The chemical problem at this site on methylglyoxal synthase, from a Chloroflexota bacterium, was how to grip a surface of mixed character. Leucine, proline and methionine offered nonpolar side chains, glycine left backbone exposed, and nearby polar groups could not be buried without shedding water.

The target sequence was: MDAMESPKPLRIALISHDPQKQAMREWAVWNRGLLSRARICATGHTGKIVAEATGLEVRLLLPGPMGGDAQIAAMIAHKELDLVVFFWDPLGTQPHAADVRSLIRLAVLHDVAIACNRRTADLLVTSTMLGETGGVPASPIA

The starting design, an 83-residue minibinder, was: SPSRTPEAIREFENLRREAQALSPDPRVAANFARAVDGLRAGVEDDYPLTREVVREVLQAQGLLALFDDAAVDRLIVAAKSYS

Backbone model:
Amino acid sequence: MDAMESPKPLRIALISHDPQKQAMREWAVWNRGLLSRARICATGHTGKIVAEATGLEVRLLLPGPMGGDAQIAAMIAHKELDLVVFFWDPLGTQPHAADVRSLIRLAVLHDVAIACNRRTADLLVTSTMLGETGGVPASPIA
Amino acid sequence: SPSRTPEAIREFENLRREAQALSPDPRVAANFARAVDGLRAGVEDDYPLTREVVREVLQAQGLLALFDDAAVDRLIVAAKSYS
Repeated sequence: MDAMESPKPLRIALISHDPQKQAMREWAVWNRGLLSRARICATGHTGKIVAEATGLEVRLLLPGPMGGDAQIAAMIAHKELDLVVFFWDPLGTQPHAADVRSLIRLAVLHDVAIACNRRTADLLVTSTMLGETGGVPASPIA
Repeated sequence: SPSRTPEAIREFENLRREAQALSPDPRVAANFARAVDGLRAGVEDDYPLTREVVREVLQAQGLLALFDDAAVDRLIVAAKSYS
């Protein structure tokens, strides 16, 4: 029973481009139960939306335009994160394209799990939270 | 308040040159431009630009050590004047 164990909480960073903020909100609400066991930080606008929708404690970083992305990058480089959920806008012409590539490159370099869509984020949160509690195999048998 | 954009631009350029003079890192100019863009975005969104917030923005770009309190104050004034 999770209440009888004191595993280290997963350290999760949430970040989204403006067109993806509603998707992030919906994903966080859907996964609120699992996320309640995690330590969550987020860029300021994303974090406010998630905190308001879920009631969860969220450490607010700077808003993305003010450098929140760079703060997450530094946390990746310093191995302070277990999972990054980054819902970026694939259709935008915004100047953020370099920021997306840079953040993904750092996650690859430092072997930090990163999910860039809801389906992957669902899989990673479910797998890591259940695997840590020991109740279900980390990878289901096909 | 009326915009003081030309004065703000000159002050950003002065601050950029002063920071670059303190560091051989060629990335200072680009990192400073990103910090300024962030401060401008904050002003546009009515985000409070306190010394602590501005230090956090500079730290996010790896520049904090290049800006003393006086330079931070100049940066706040310039960012608020740009809009």

All structures and outcomes described here were computed, and none was checked by experiment.

Initially, binder Ala41 in helix 2 rested on target Pro65, and the binder's loop residue Tyr47 lay against target Pro63 and Met66. From helix 3, Val57 met target Leu62 and Met66, while Glu56 met Leu62 and Gln71. Each variant was built on the best design so far, called the template, and compared with it. Replacements always refer to the binder.

The first variant, p.Glu56Met, replaced the glutamate that lay against target Leu62 and hydrogen-bonded to Gln71. In this binder, it was predicted to reduce binding. Methionine kept the Leu62 contact but lost the hydrogen bond, suggesting that nonpolar contact could not stand in for a polar partner to the glutamine.

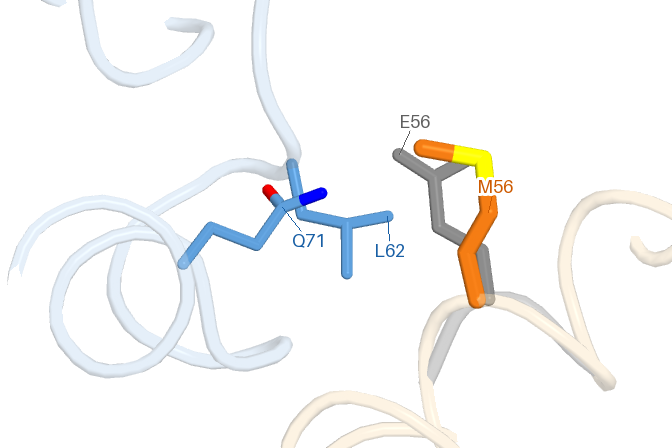
Close-up of p.Glu56Met with target Leu62 and Gln71, showing the old side chain in gray, the new one in orange and target residues in blue. Each close-up shows one of several predicted models, with close polar atoms joined by dashes; the description keeps to bonds found in a majority of the models.

The replacement p.Leu49Arg changed a loop leucine that only grazed target Met66. The modelled result was a large regression from the template. The binder could no longer be placed with confidence. So light a contact hardly explained this, though the leucine may have supported the loop that carried Tyr47.

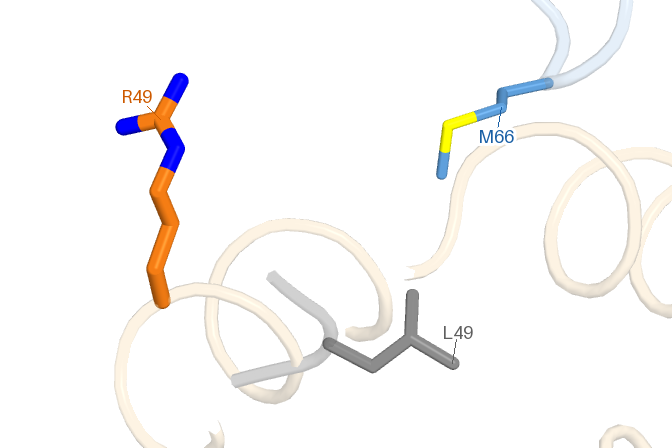
The p.Leu49Arg variant laid onto the template's pose, with target Met66.

Next, p.Tyr47Phe removed the hydroxyl from the ring lying against target Pro63 and Met66. Predicted binding showed a large loss relative to the template. Phenylalanine kept both contacts, so these did not account for the drop. The hydroxyl apparently mattered, although no hydrogen bond from it to the target was seen.

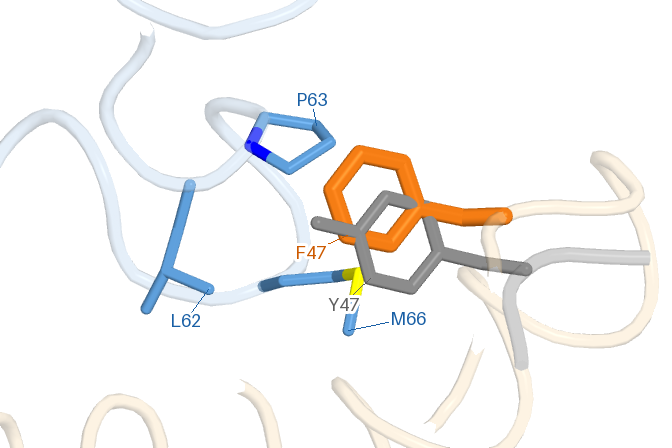
Position 47 in p.Tyr47Phe, beside target Leu62, Pro63 and Met66.

In helix 4, p.Ala70Asp put a negative charge where alanine had no lasting contact with the target. Its computed effect on binding was favorable, and the variant became the template. Aspartate made no lasting contact either, so any benefit was presumably indirect, perhaps through helix stability or overall charge.

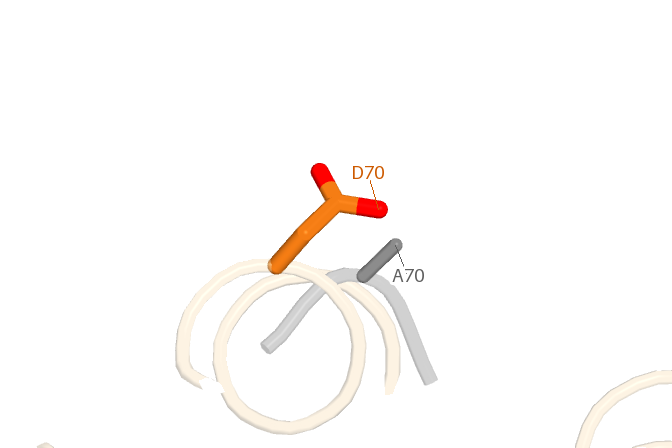
The site of p.Ala70Asp, with no target residue near enough to draw.

With p.Glu56Lys, the charge was reversed on the residue that touched target Leu62 and hydrogen-bonded to Gln71. Placed in the template, it shifted predicted binding unfavorably. Lysine, like methionine, retained Leu62 and lost the bond to Gln71. The shared loss pointed to the carboxylate, which can accept a hydrogen bond from a glutamine amide, as the useful feature.

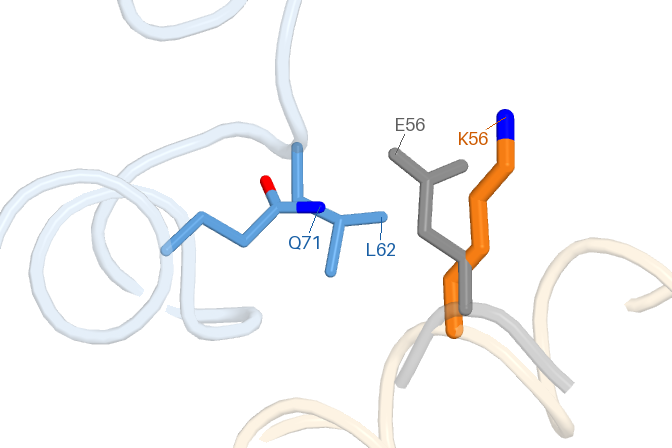
The p.Glu56Lys replacement next to target Leu62 and Gln71.

The variant p.Gly38Val added a branched side chain to helix 2, where glycine brushed target Pro65 and Met66. According to the model, it likely diminished binding severely. No reliable binding arrangement emerged. Glycine probably let the helix approach the target loop more closely than valine could allow.

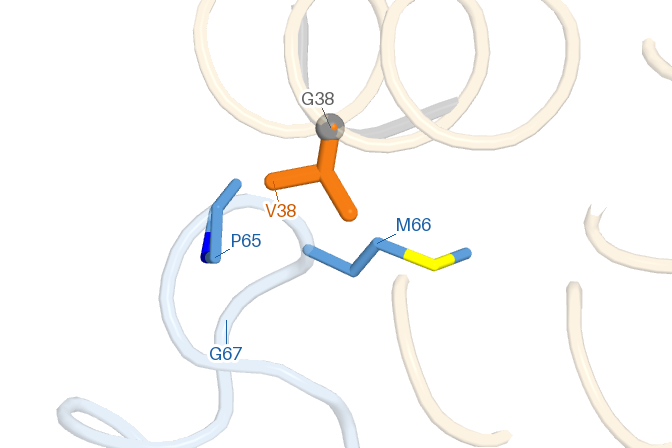
The p.Gly38Val variant overlaid on the template's pose, with target Pro65, Met66 and Gly67.

Another helix 4 replacement, p.Val77Ala, shortened a valine that had no persistent target contact. It was not predicted to alter binding appreciably, and the template kept valine. Alanine also stayed clear of the target, consistent with a position that contributed little to the interface.

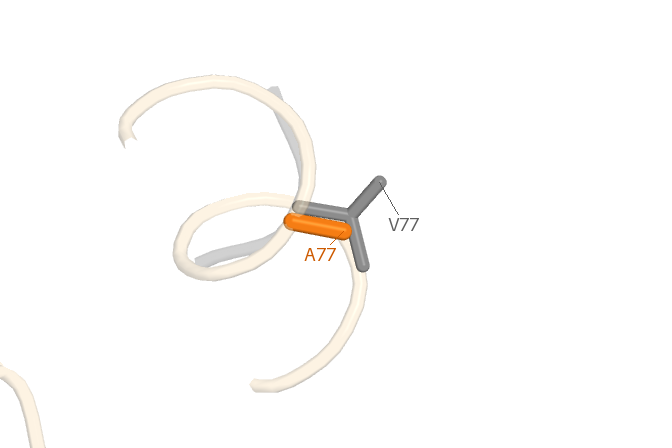
The site of p.Val77Ala, too far from the target for any of its residues to appear.

In helix 3, p.Gln61Arg replaced a glutamine that lightly touched target Ala70. The modelled outcome was an improvement on the template, and arginine was carried forward. It brushed target Gly67, Asp69 and Ala70. Its reach and positive charge may have suited the acidic Asp69, although no salt bridge was seen.

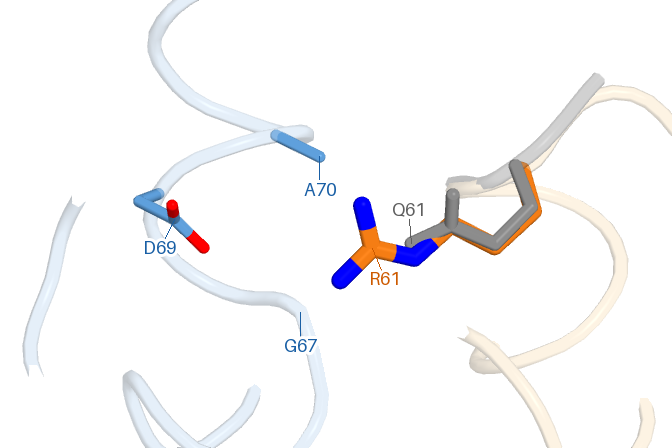
The p.Gln61Arg replacement with target Gly67, Asp69 and Ala70.

Its neighbor was enlarged in p.Ala60Leu, at a position where alanine skimmed target Leu62, Gly67, Ala70 and Gln71. Predicted binding suffered a large loss against the template. Leucine pressed against Gly67, Ala70 and Gln71. Binder Tyr47 gained target Leu62, and Ala41, whose contact had faded in the template, regained Pro65, but Val57 lost Leu62. The extra bulk may have wedged helix 3 out of its seat, so that added contact meant a poorer fit.

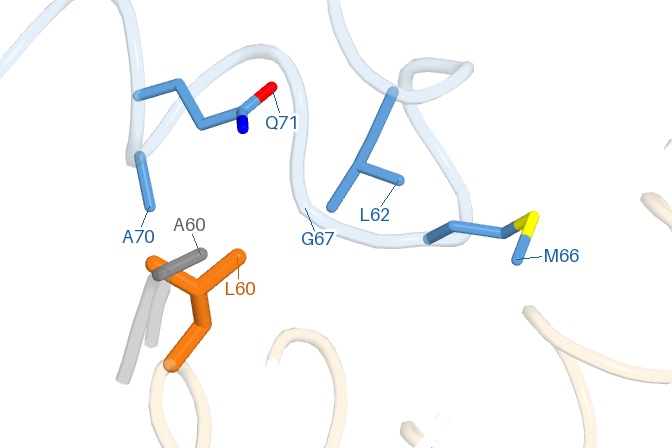
The p.Ala60Leu replacement among target Leu62, Met66, Gly67, Ala70 and Gln71.

Four replacements came together in p.Arg4Phe/p.Ala8Gly/p.Asp45Glu/p.Leu64Ala. Binder Asp45, in helix 2, grazed target His45, while Ala8 in helix 1 and the loop residues Arg4 and Leu64 had no regular target contact. The computed effect on binding was favorable, and all four entered the template.

Glu45 now hydrogen-bonded to target His45, plausibly because its extra methylene brought the carboxylate within reach. The other three new residues remained away from the target. Binder Ala41 settled onto Pro65, while Val57 gave up its firm contact with Met66. The new bond was an appealing explanation, but no variant isolated any of the four replacements.

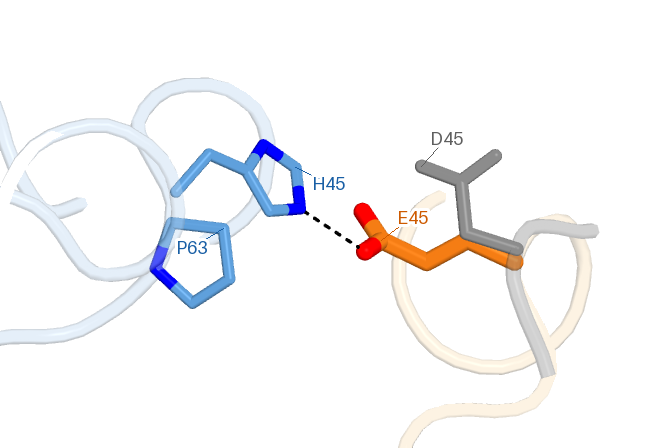
The p.Asp45Glu replacement with target His45 and Pro63.

The replacement p.Val57Ala trimmed the helix 3 valine that rested on target Leu62. In the template, it shifted predicted binding very unfavorably. Alanine made only glancing contact with Leu62 and Met66, suggesting that a methyl group was too small to fill the space beside these nonpolar side chains.

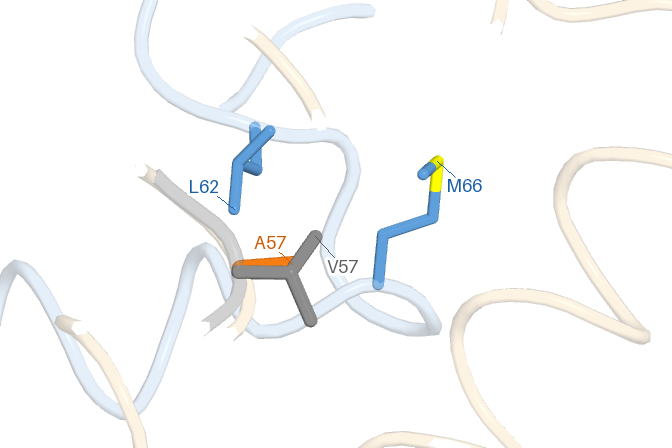
Position 57 in p.Val57Ala, with target Leu62 and Met66.

In p.Ala41Pro, proline took the place of the helix 2 alanine seated on target Pro65. The model indicated that this likely weakened binding greatly. Proline had no stable target contact, the binder shifted, and Glu45 lost its bond to target His45, although Val57 regained Met66. Lacking a backbone NH, proline probably distorted the helix that presented both positions 41 and 45.

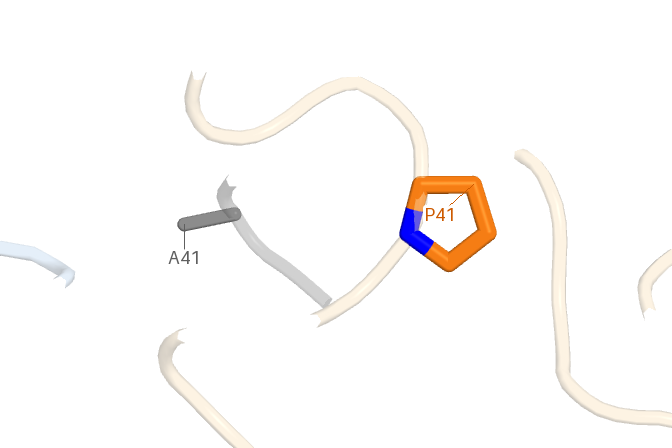
The site of p.Ala41Pro, with the old binder laid onto the new pose and no target residue close enough to draw.

The variant p.Tyr47Val/p.Glu56Ile/p.Val57Ile/p.Ala60Ser changed four interface residues. Tyr47 had covered target Pro63 and Met66, Glu56 had met Leu62 and bonded to Gln71, Val57 had rested on Leu62, and Ala60 had skimmed Leu62, Gly67, Ala70 and Gln71. Together, the replacements were predicted to reduce binding sharply.

The binder moved. Val47 and Ile57 each lay against target Met66, Ile56 met Leu62 and Gly67 without the Gln71 bond, and Ser60 grazed Gly67, Asp69 and Ala70. Binder Arg34 reached target Pro95 and Glu45 formed a salt bridge with target Lys48, but Ala41 left Pro65. Losing Tyr47 and Glu56 fitted the earlier results, though the blame could not be apportioned.

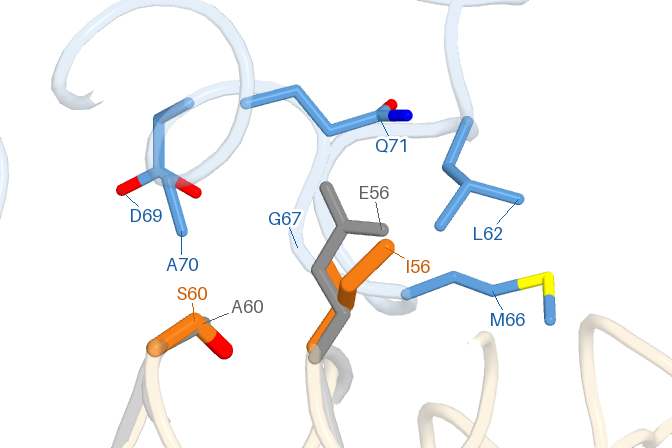
The p.Glu56Ile and p.Ala60Ser replacements, with the old binder laid onto the new pose, near target Leu62, Met66, Gly67, Asp69, Ala70 and Gln71.

On its own, p.Val57Ile added one carbon to the side chain resting on target Leu62. Modelled binding was essentially unchanged from the template, which retained valine. Isoleucine preserved the Leu62 contact. Taken with the alanine result, this suggested that a branched nonpolar residue was sufficient and that further bulk added little.

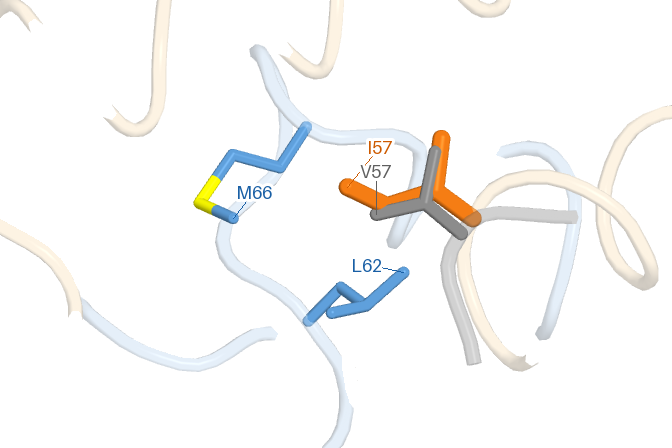
The p.Val57Ile replacement beside target Leu62 and Met66.

The replacement p.Arg61Asn shortened and neutralized the arginine, which in this template brushed target Gly67 and Ala70. The prediction for binding was a loss relative to the template. Asparagine made no sustained target contact. Since arginine had also outperformed glutamine, length, positive charge or both seemed useful here.

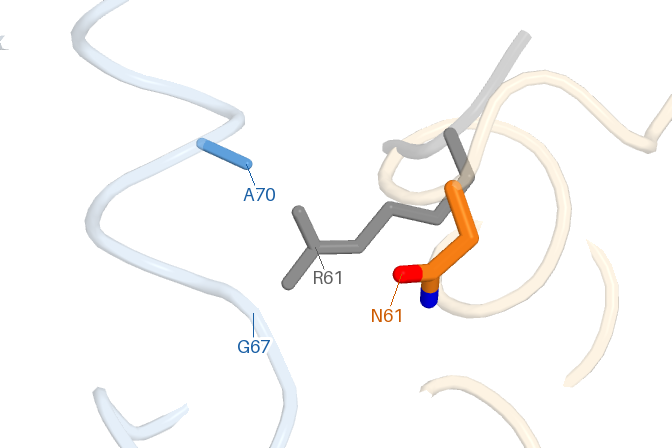
Position 61 in p.Arg61Asn, with target Gly67 and Ala70.

In p.Glu45Pro, the helix 2 glutamate that hydrogen-bonded to target His45 became proline. The computed effect on binding was strongly unfavorable. The model found no dependable placement for the binder. Proline both removed the carboxylate and constrained the backbone, so the result did not reveal the worth of the hydrogen bond alone.

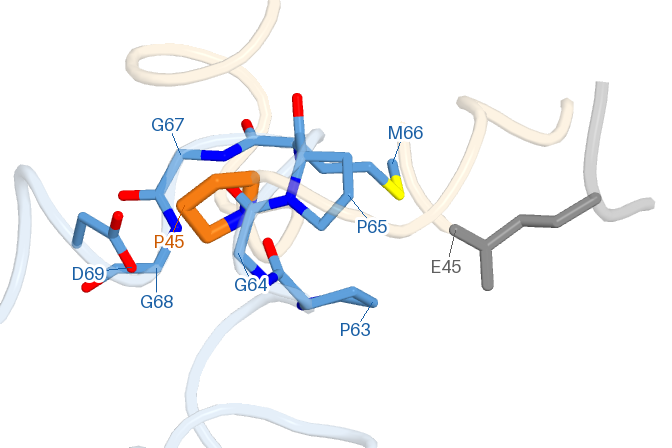
The p.Glu45Pro variant laid onto the template's pose, with target residues Pro63 through Asp69.

The variant p.Leu49Glu introduced an acid in place of the loop leucine that grazed target Met66. Placed in the template, it produced a large unfavorable shift in predicted binding. As with arginine, the binder's placement became uncertain. That both charges fared badly suggested a need for nonpolar character, perhaps to hold the binder's own loop in shape.

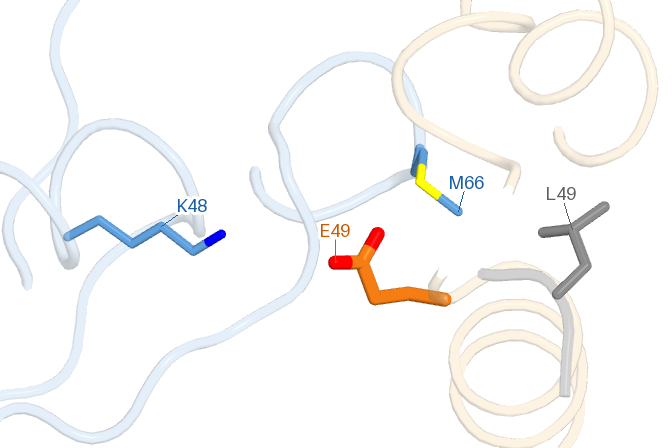
The p.Leu49Glu variant overlaid on the template's pose, with target Lys48 and Met66.

The best design overall was therefore p.Arg4Phe/p.Ala8Gly/p.Asp45Glu/p.Gln61Arg/p.Leu64Ala/p.Ala70Asp. It was predicted to bind far better than the starting design, and its interface was modelled with confidence.

Its sequence was: SPSFTPEGIREFENLRREAQALSPDPRVAANFARAVDGLRAGVEEDYPLTREVVREVLQARGLAALFDDDAVDRLIVAAKSYS

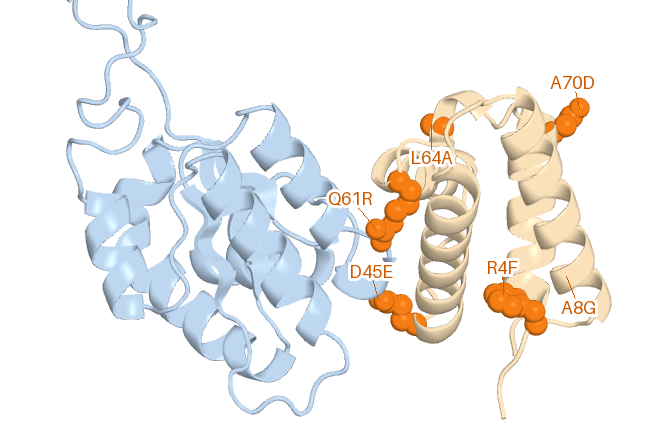
The final complex, with the target in pale blue, the binder in pale orange and side chains that differ from the start as orange spheres.

For this target, the predictions favored a close nonpolar fit along the loop from Leu62 to Met66, flanked by polar contacts. Binder Ala41 sat on Pro65, Tyr47 covered Pro63 and Met66 and was preferred with its hydroxyl, and valine or isoleucine at position 57 met Leu62. Binder Glu56 supplied a hydrogen bond to target Gln71, and Glu45 supplied one to target His45, though the latter's separate value was unresolved. Around this core, the predictions favored glycine at binder position 38, alanine at 60, leucine at 49 and arginine at 61, with aspartate at 70 helping from outside the interface.

They disfavored bulk at the close approaches of positions 38 and 60, charge at 49, proline at 41 or 45 in helix 2, shorter side chains at 57 and 61, and any trade of the Glu56 hydrogen bond for nonpolar contact alone.